# Editing a helical minibinder against a DUF1579 protein

The target is a DUF1579 domain-containing protein from Pseudomonadota, possibly just one domain of it. The site is a stretch of beta strands and neighboring loops, with aromatic and aliphatic side chains scattered among polar and charged ones.

Target sequence: MKLLGFLEGRWSGTAPDGSIFYEAYDRPDAFTLRSRRYKDARFAEETDGSVVSLKNGQITSTWGKYVWRATGVSDGFASFEPVNAPSAFAWRRIDADTVEVTQKWTDEKGLVQSYALELRRVR

Starting binder, 94 residues: MAASSSASSAERRRRRRIQERVRRIMREEMEEFRRENPDDLSDEELLEEFQRRFERQVRKRLPEEDAASALALAAFIMFFSGGPRAYLRALRNQ

Computed backbone of the complex, before any changes:
Amino acid sequence: MKLLGFLEGRWSGTAPDGSIFYEAYDRPDAFTLRSRRYKDARFAEETDGSVVSLKNGQITSTWGKYVWRATGVSDGFASFEPVNAPSAFAWRRIDADTVEVTQKWTDEKGLVQSYALELRRVR
Amino acid sequence: MAASSSASSAERRRRRRIQERVRRIMREEMEEFRRENPDDLSDEELLEEFQRRFERQVRKRLPEEDAASALALAAFIMFFSGGPRAYLRALRNQ
């Protein structure tokens, strides 16, 4: 879980539909990375988010009914395959203030699709 | 070459149309939740129920050739837009 420390802090980005979002990551304990989402840049309490957990040597991400299992974790990188979610996703640190989030899925024609957005750190 | 530019533009337009339909479905499902008086559900139950309903509506209402892309984009939009919990909290404060 220490390898995910590059995600800690406050972030903003542009969602696939063009809307602006804000989220913060923290670590409530040594086995958990928690995200919380916010309405605006004031980061006032509007939280619903995902939980990344380490249990029995396995790292999973959970958001509502969707679950992912980690397939790779290294310094500045974490990738997840879906258990029951519609796409895979990954985080990649670009620099101290920028993380790329990608998703990948196979469309109905069998073609691999991907989409990427950037999280920009907010002070 | 104009042909290359047209192909890139066509794919961009297709993704925008899918995103627009996803936003409409999301808005309609949130209004339906509001009418159903969801106070008896925990926050986890509410999110899970919304995710189930949203998947069902995407599969029902979008063309089959767009379904996988719509589900993937919808999950990403829903994850980054605050989800139904934030929306329902705004409704409760009215």

Every structure and binding effect here is a computed guess, presumably a reasonable one, and nothing has been measured.

At the start, binder helix 3 lies across the target's Trp63, Pro86, Trp105 and Leu117. Helix 2 meets the target from Trp63 to Tyr66, and helix 1 reaches Pro16 and Gln113. Each step edits the best design so far, the incumbent, and is compared with it.

## Step 1: Gly82Gln and Arg89Tyr

Gly82Gln with Arg89Tyr yields a binder predicted to grip the target about as firmly as the incumbent. Gln82, in the loop after helix 3, only grazes target residues such as Phe21 and Arg37. Tyr89, on helix 4, rests against target Thr47, which the arginine merely brushed. These peripheral contacts seem to add little, and the starting design stays.

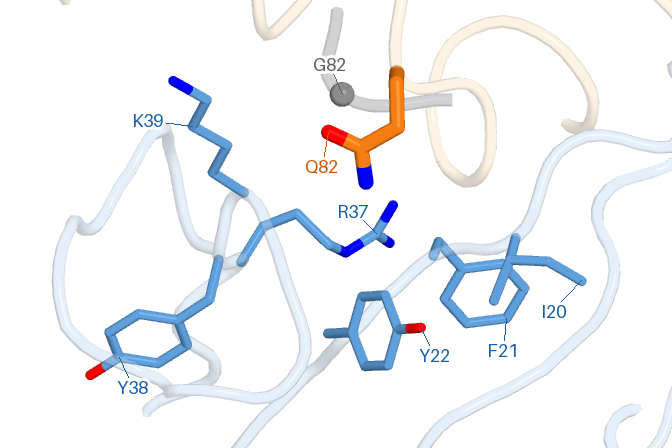
Gly82Gln near target Phe21, Tyr22 and Arg37, with the old binder laid onto the new pose (old residue gray, new orange, target blue). The close-ups each come from a single predicted structure, whose polar contacts are dashed; a bond that most other predictions lack is treated as absent in the text.

## Step 2: Leu47Lys and Glu55Asp

When Leu47Lys and Glu55Asp are modeled, the complex is destabilized. Both sit on helix 2. Lys47 gains a salt bridge to target Asp48 and still touches Trp63, but leaves Gly64. Glu55 had a salt bridge to target Lys65 and a hydrogen bond to Tyr66, while Asp55 holds neither. Aspartate is probably too short, though either edit could be responsible. Both are dropped.

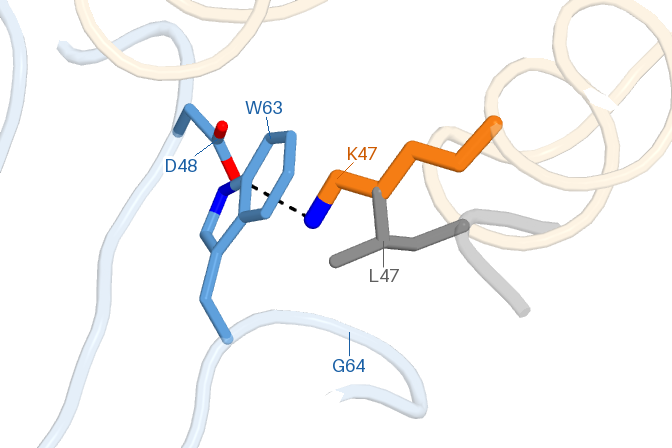
Leu47Lys beside target Asp48, Trp63 and Gly64.

## Step 3: Ala72Gly and Arg85Lys

Put simply, Ala72Gly with Arg85Lys is predicted to make the binder stick less tightly. Ala72, on helix 3, nestles against target Trp105 and hydrogen-bonds to Gln103 through its backbone, whereas glycine only skims them. Lys85, on helix 4, makes firmer contact with target Asp48 than arginine did. Losing a methyl group and loosening the helix could explain the result, but the pair isn't separated. Neither is kept.

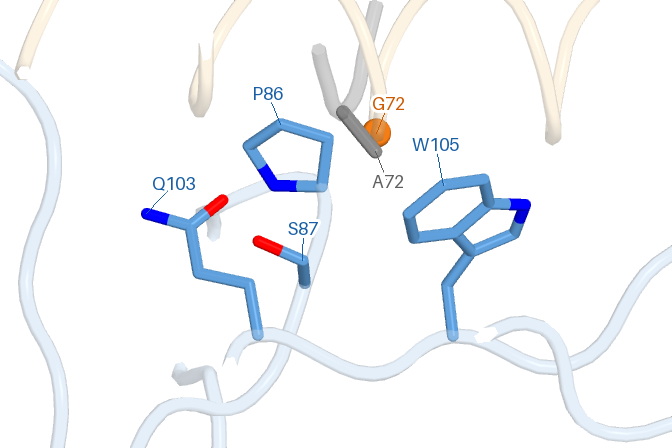
Ala72Gly among target Pro86, Ser87, Gln103 and Trp105.

## Step 4: Ala72Leu

Following Ala72Leu, the target is expected to be bound far worse than by the incumbent. The variant has no reliable placement on the target, so there are no new contacts to interpret. The space beside target Trp105 likely fits a methyl group but not a leucine. Alanine stays.

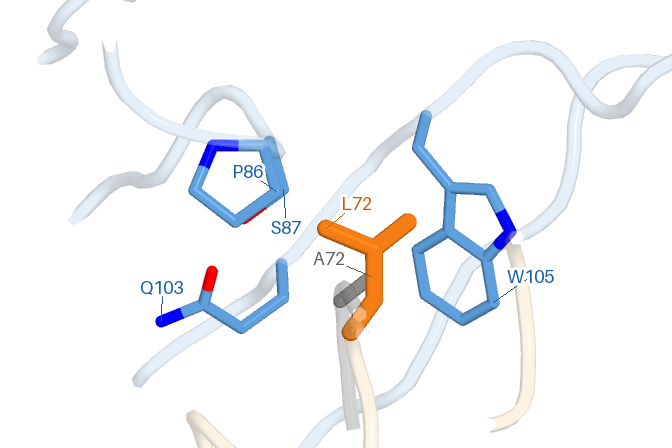
Ala72Leu with target Pro86, Ser87, Gln103 and Trp105.

## Step 5: Leu73Asn

What is modeled here is Leu73Asn, and it appears to leave binding about the same. Leu73, on helix 3, leans on target Trp105, which the polar asparagine hardly reaches. That hydrophobic contact seems dispensable, but with no gain the incumbent stands.

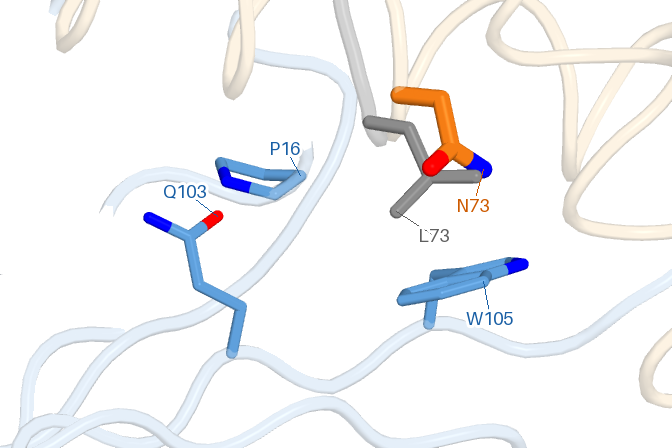
Leu73Asn near target Pro16, Gln103 and Trp105.

## Step 6: Glu65Val

Glu65Val yields a binder predicted to grip far less firmly, with no trustworthy bound arrangement. The binder's Glu65, early in helix 3, only brushes target Glu108, so contacts don't explain this. Beta-branched valine may disturb the start of the helix. The edit is discarded.

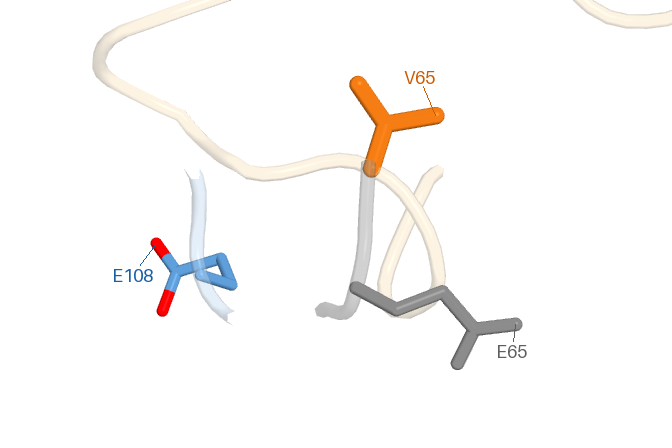
Glu65Val near target Glu108, with the variant laid onto the earlier design's pose.

## Step 7: Met1Ser and Phe80Tyr

When Met1Ser and Phe80Tyr are modeled, the complex is stabilized. Position 1 makes no lasting target contact either way. At the end of helix 3, Tyr80 keeps phenylalanine's contacts with target Phe21 and Leu117 but loses Glu23 and Val101. Elsewhere, binder Glu11 gains a hydrogen bond to target Gln113.

A ring with a polar tip may suit this partly polar patch, although the hydroxyl shows no hydrogen bond to the target and neither edit is tested alone. Both enter the new incumbent.

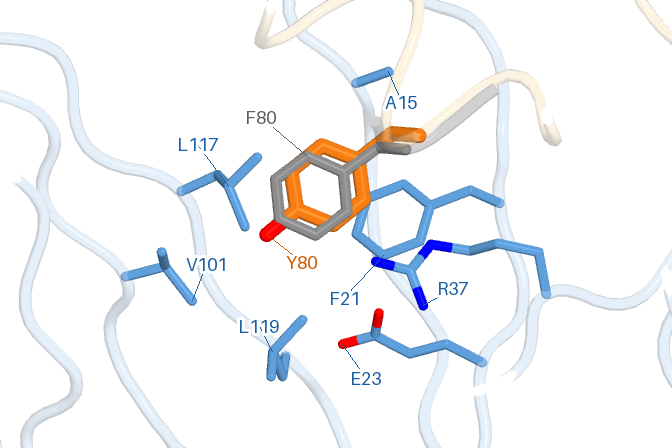
Phe80Tyr among target Phe21, Glu23, Arg37, Val101 and Leu117.

## Step 8: Glu65Asp and Leu71Tyr

Put simply, Glu65Asp with Leu71Tyr makes the binder stick far less tightly in the prediction. Binder Asp65 comes up against target Lys109. Further along helix 3, Leu71 sat against target Pro86, which Tyr71 only grazes, and the bond from binder Glu11 to target Gln113 disappears. Tyrosine may fit poorly, but position 65 has already proved sensitive on its own. Both are rejected.

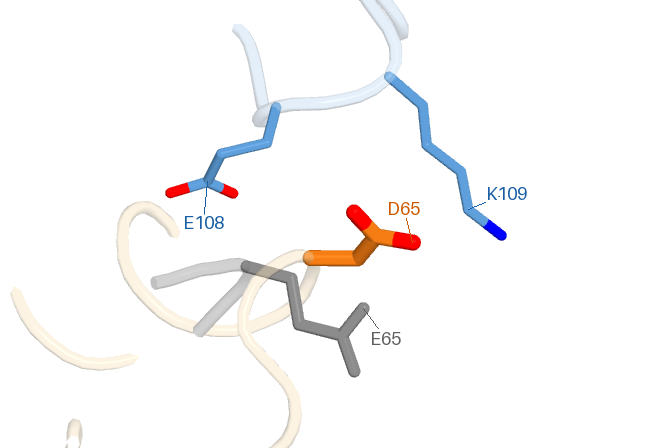
Glu65Asp beside target Glu108 and Lys109.

## Step 9: Tyr80Ala

Following Tyr80Ala, the target is expected to be bound worse than by the incumbent. Alanine touches target Ala15 and Phe21 but cannot reach Leu117, and neighboring binder Phe79 loses target Ser50. An aromatic ring probably fills space here that a methyl group leaves empty. Tyr80 stays.

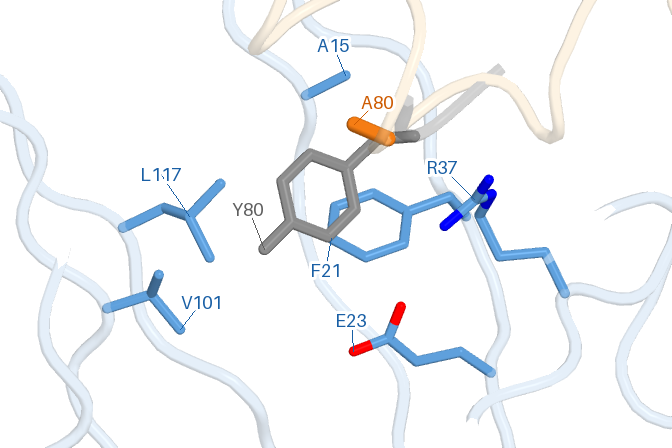
Tyr80Ala with target Ala15, Phe21, Val101 and Leu117.

## Step 10: Gly83Asn

The edit modeled here is Gly83Asn, and binding appears essentially unaffected. This loop glycine only brushed target Asp48, while asparagine hydrogen-bonds to Thr47. However, binder Glu11, Leu71 and Ala72 lose their links to target Gln113, Pro86 and Gln103, respectively. Gains and losses may cancel, and the incumbent remains.

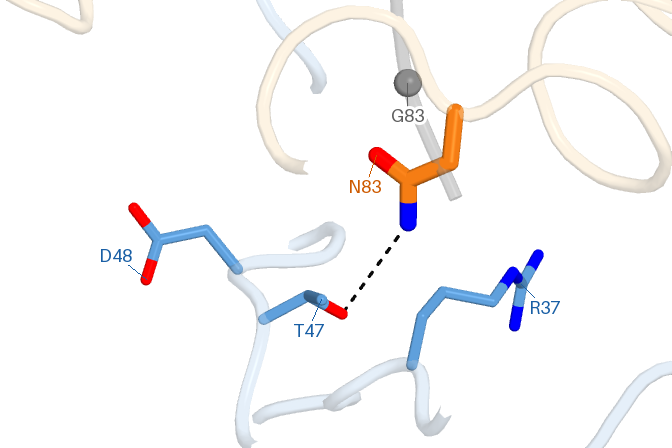
Gly83Asn near target Arg37, Thr47 and Asp48.

## Step 11: Ser69Phe and Ala72Phe

Ser69Phe with Ala72Phe yields a binder predicted to grip much less firmly. Both rings, on helix 3, touch target Trp105, and Phe72 also reaches Tyr115. But serine's hydrogen bond to Trp105 is gone, as is the one from binder Arg15 to the target's Ser114 backbone. Crowding at 72 would agree with the leucine result, though Phe69 may contribute. Neither is kept.

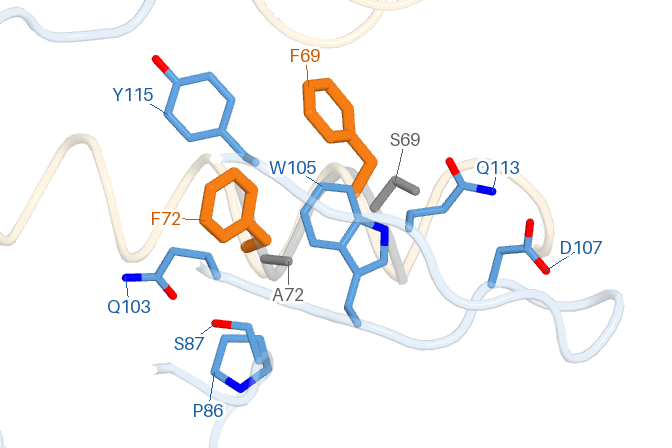
Ser69Phe and Ala72Phe around target Gln103, Trp105 and Tyr115.

## Step 12: Phe76Ile

When Phe76Ile is modeled, the complex is stabilized. Phe76, in the middle of helix 3, touched target Pro16, Gln103, Tyr115 and Leu117. Isoleucine retains only Gln103 and Tyr115, and the backbone bond from binder Ala72 to target Gln103 lapses, so the contacts alone don't explain the gain. A smaller hydrophobic group may let the helix settle more comfortably onto the strands. Ile76 joins the incumbent.

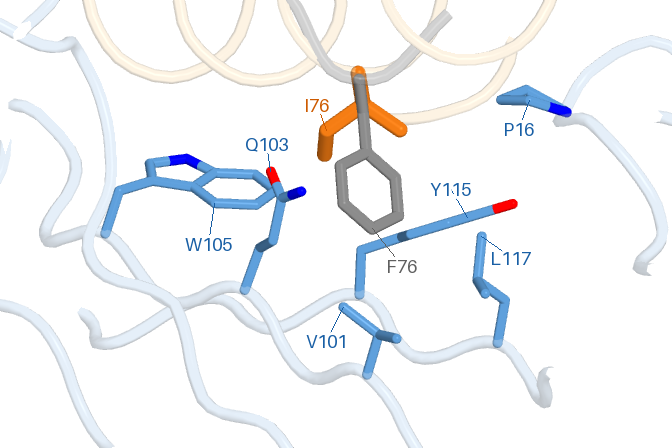
Phe76Ile among target Pro16, Gln103, Tyr115 and Leu117.

## Step 13: Ala7Leu and Ala68Thr

Put simply, Ala7Leu with Ala68Thr is predicted to make the binder stick more tightly. Position 7, in the N-terminal loop, had no stable contact and now rests on target Gln113. On helix 3, Ala68 simply touched target Glu108, while Thr68 hydrogen-bonds to it through both side chain and backbone and also meets Trp105. Binder Glu11 and Arg15 gain contact with target Leu111 and Trp105, respectively.

Threonine's methyl and hydroxyl plausibly suit a spot between a ring and a carboxylate, but either edit could supply the gain. Both are carried forward.

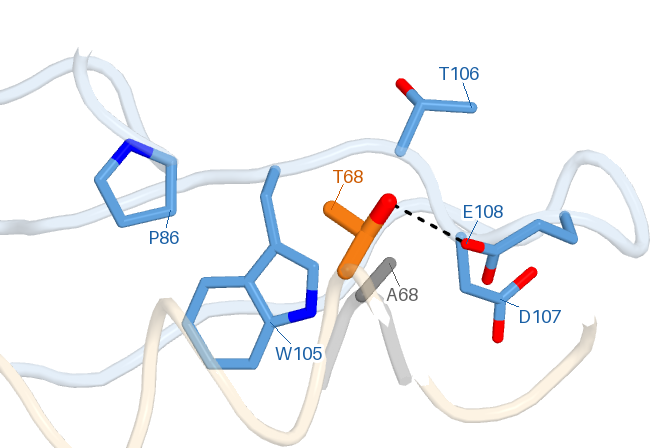
Ala68Thr beside target Trp105, Asp107 and Glu108.

## Step 14: Ala2Gly and Glu11Arg

Following Ala2Gly and Glu11Arg, the target is expected to be bound worse than by the incumbent. Position 2 has no lasting contact before or after. Glu11, on helix 1, sat near target Asp107 but formed a salt bridge with Lys109 and touched Leu111. Arginine loses the bridge and only skims Leu111, while binder Leu7 leaves target Gln113. The charge reversal is the likelier cause, though it isn't isolated. Both are dropped.

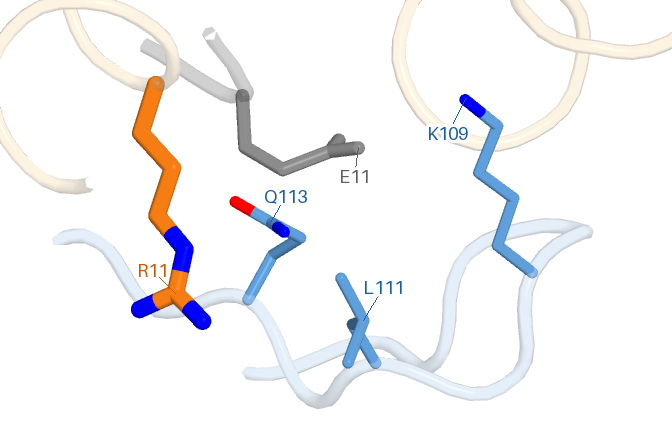
Glu11Arg near target Lys109, Leu111 and Gln113.

## Step 15: Ala75Phe and Pro84Arg

What is modeled here is Ala75Phe with Pro84Arg, and it appears to impair binding severely. Ala75, on helix 3, lightly touched target Trp63, Tyr66 and Pro86. Phenylalanine presses against these and reaches Trp68 and Ala85. Arg84, on helix 4, forms a salt bridge to target Asp48 where proline made no lasting contact.

Meanwhile, binder Leu7 and Glu11 lose target Gln113 and Lys109, respectively. The ring may wedge the binder out of position, or losing proline may alter helix 4. The incumbent stays.

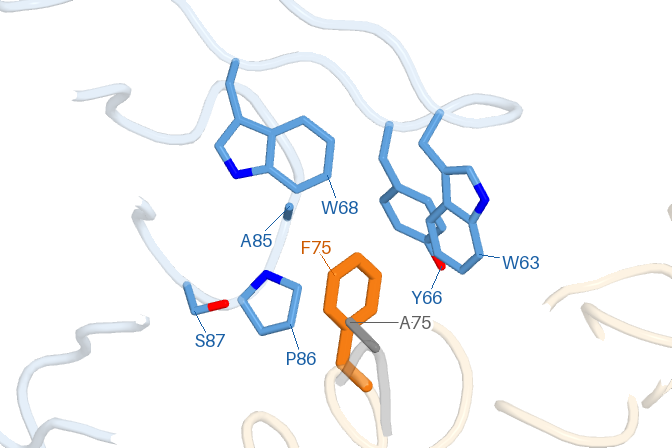
Ala75Phe among target Trp63, Tyr66, Trp68 and Pro86.

## Step 16: Ala3Pro and Glu48Asp

Ala3Pro with Glu48Asp yields a binder predicted to grip far less firmly. Position 3, in the N-terminal loop, grazes target Ser114 either way. On helix 2, binder Glu48 lay along target Gly64 and Lys65, while aspartate forms a salt bridge with Lys65 instead. Binder Gln51 loses its hydrogen bonds to the target's Trp63 and Lys65 backbone, and Arg52 leaves that lysine. The shorter acid may pull helix 2 out of register, though a proline effect can't be excluded. Neither is kept.

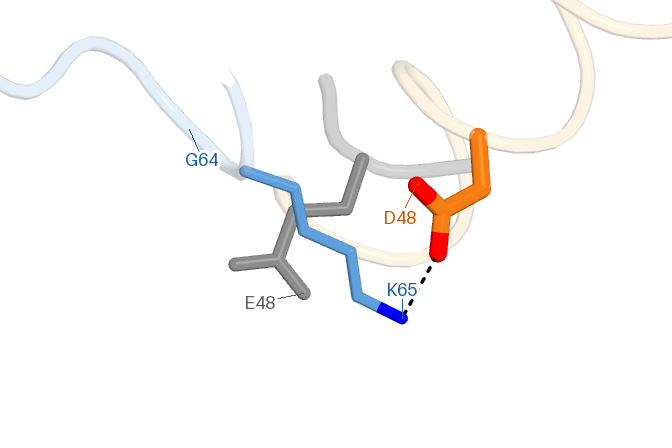
Glu48Asp beside target Gly64 and Lys65.

## Step 17: Arg15Leu and Pro84Arg

When Arg15Leu and Pro84Arg are modeled, the complex is destabilized. Arg15, on helix 1, touched target Trp105 and hydrogen-bonded to Gln113 and the Ser114 backbone. Leucine can only lean on Gln113. Arg84 again pairs with target Asp48 and touches Trp63 and Gly64, which binder Leu47 now loses. Arg84 may be displacing that leucine, but its effect can't be separated from the lost Arg15 bonds. Both are rejected.

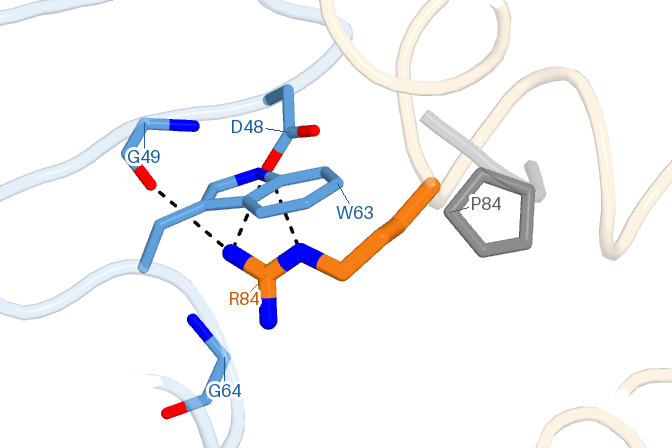
Pro84Arg with target Asp48, Gly49, Trp63 and Gly64.

## The final design

The best design is the one from step 13, carrying Met1Ser, Ala7Leu, Ala68Thr, Phe76Ile and Phe80Tyr. It is predicted to bind far better than the start, with a confidently modeled interface.

Final sequence: SAASSSLSSAERRRRRRIQERVRRIMREEMEEFRRENPDDLSDEELLEEFQRRFERQVRKRLPEEDATSALALAAIIMFYSGGPRAYLRALRNQ

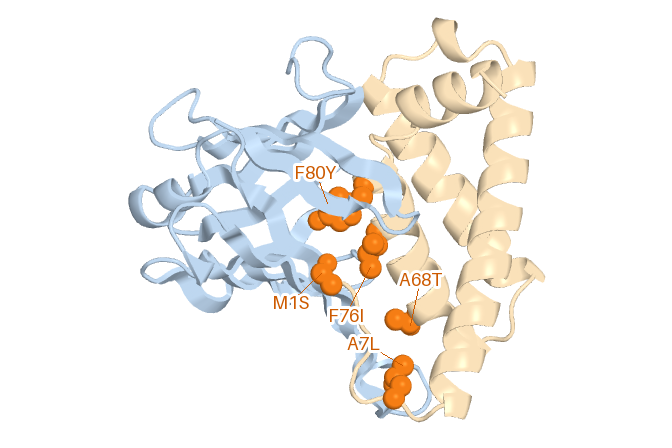
The whole final complex, with the target pale blue, the binder pale orange and side chains that differ from the start as orange spheres.

## What this target wants

The predictions favor a closely fitted helix 3. Around target Trp105, that means small residues: threonine at binder position 68, serine at 69 and alanine at 72, while 73 tolerates a polar replacement. Position 76 prefers isoleucine to phenylalanine against target Gln103 and Tyr115, and position 80 wants an aromatic ring reaching target Phe21 and Leu117.

On the flanks, the favored design keeps long polar side chains. Binder Glu48, Gln51 and Glu55 hold the target's Trp63 to Tyr66 stretch, with Leu47 alongside. Binder Glu11 pairs with target Lys109, while Arg15 and Leu7 meet target Gln113. Much of this evidence comes from paired edits, so individual preferences are tentative.

The predictions argue against bulk at binder position 72 and against replacing Glu65, despite its faint contact. Less certainly, they disfavor large rings at 69, 71 and 75, shortened acids on helix 2, a positive charge at 11 and arginine at 84. Above all, they favor fit over extra contacts, since several variants gain a salt bridge or aromatic packing and still fare worse.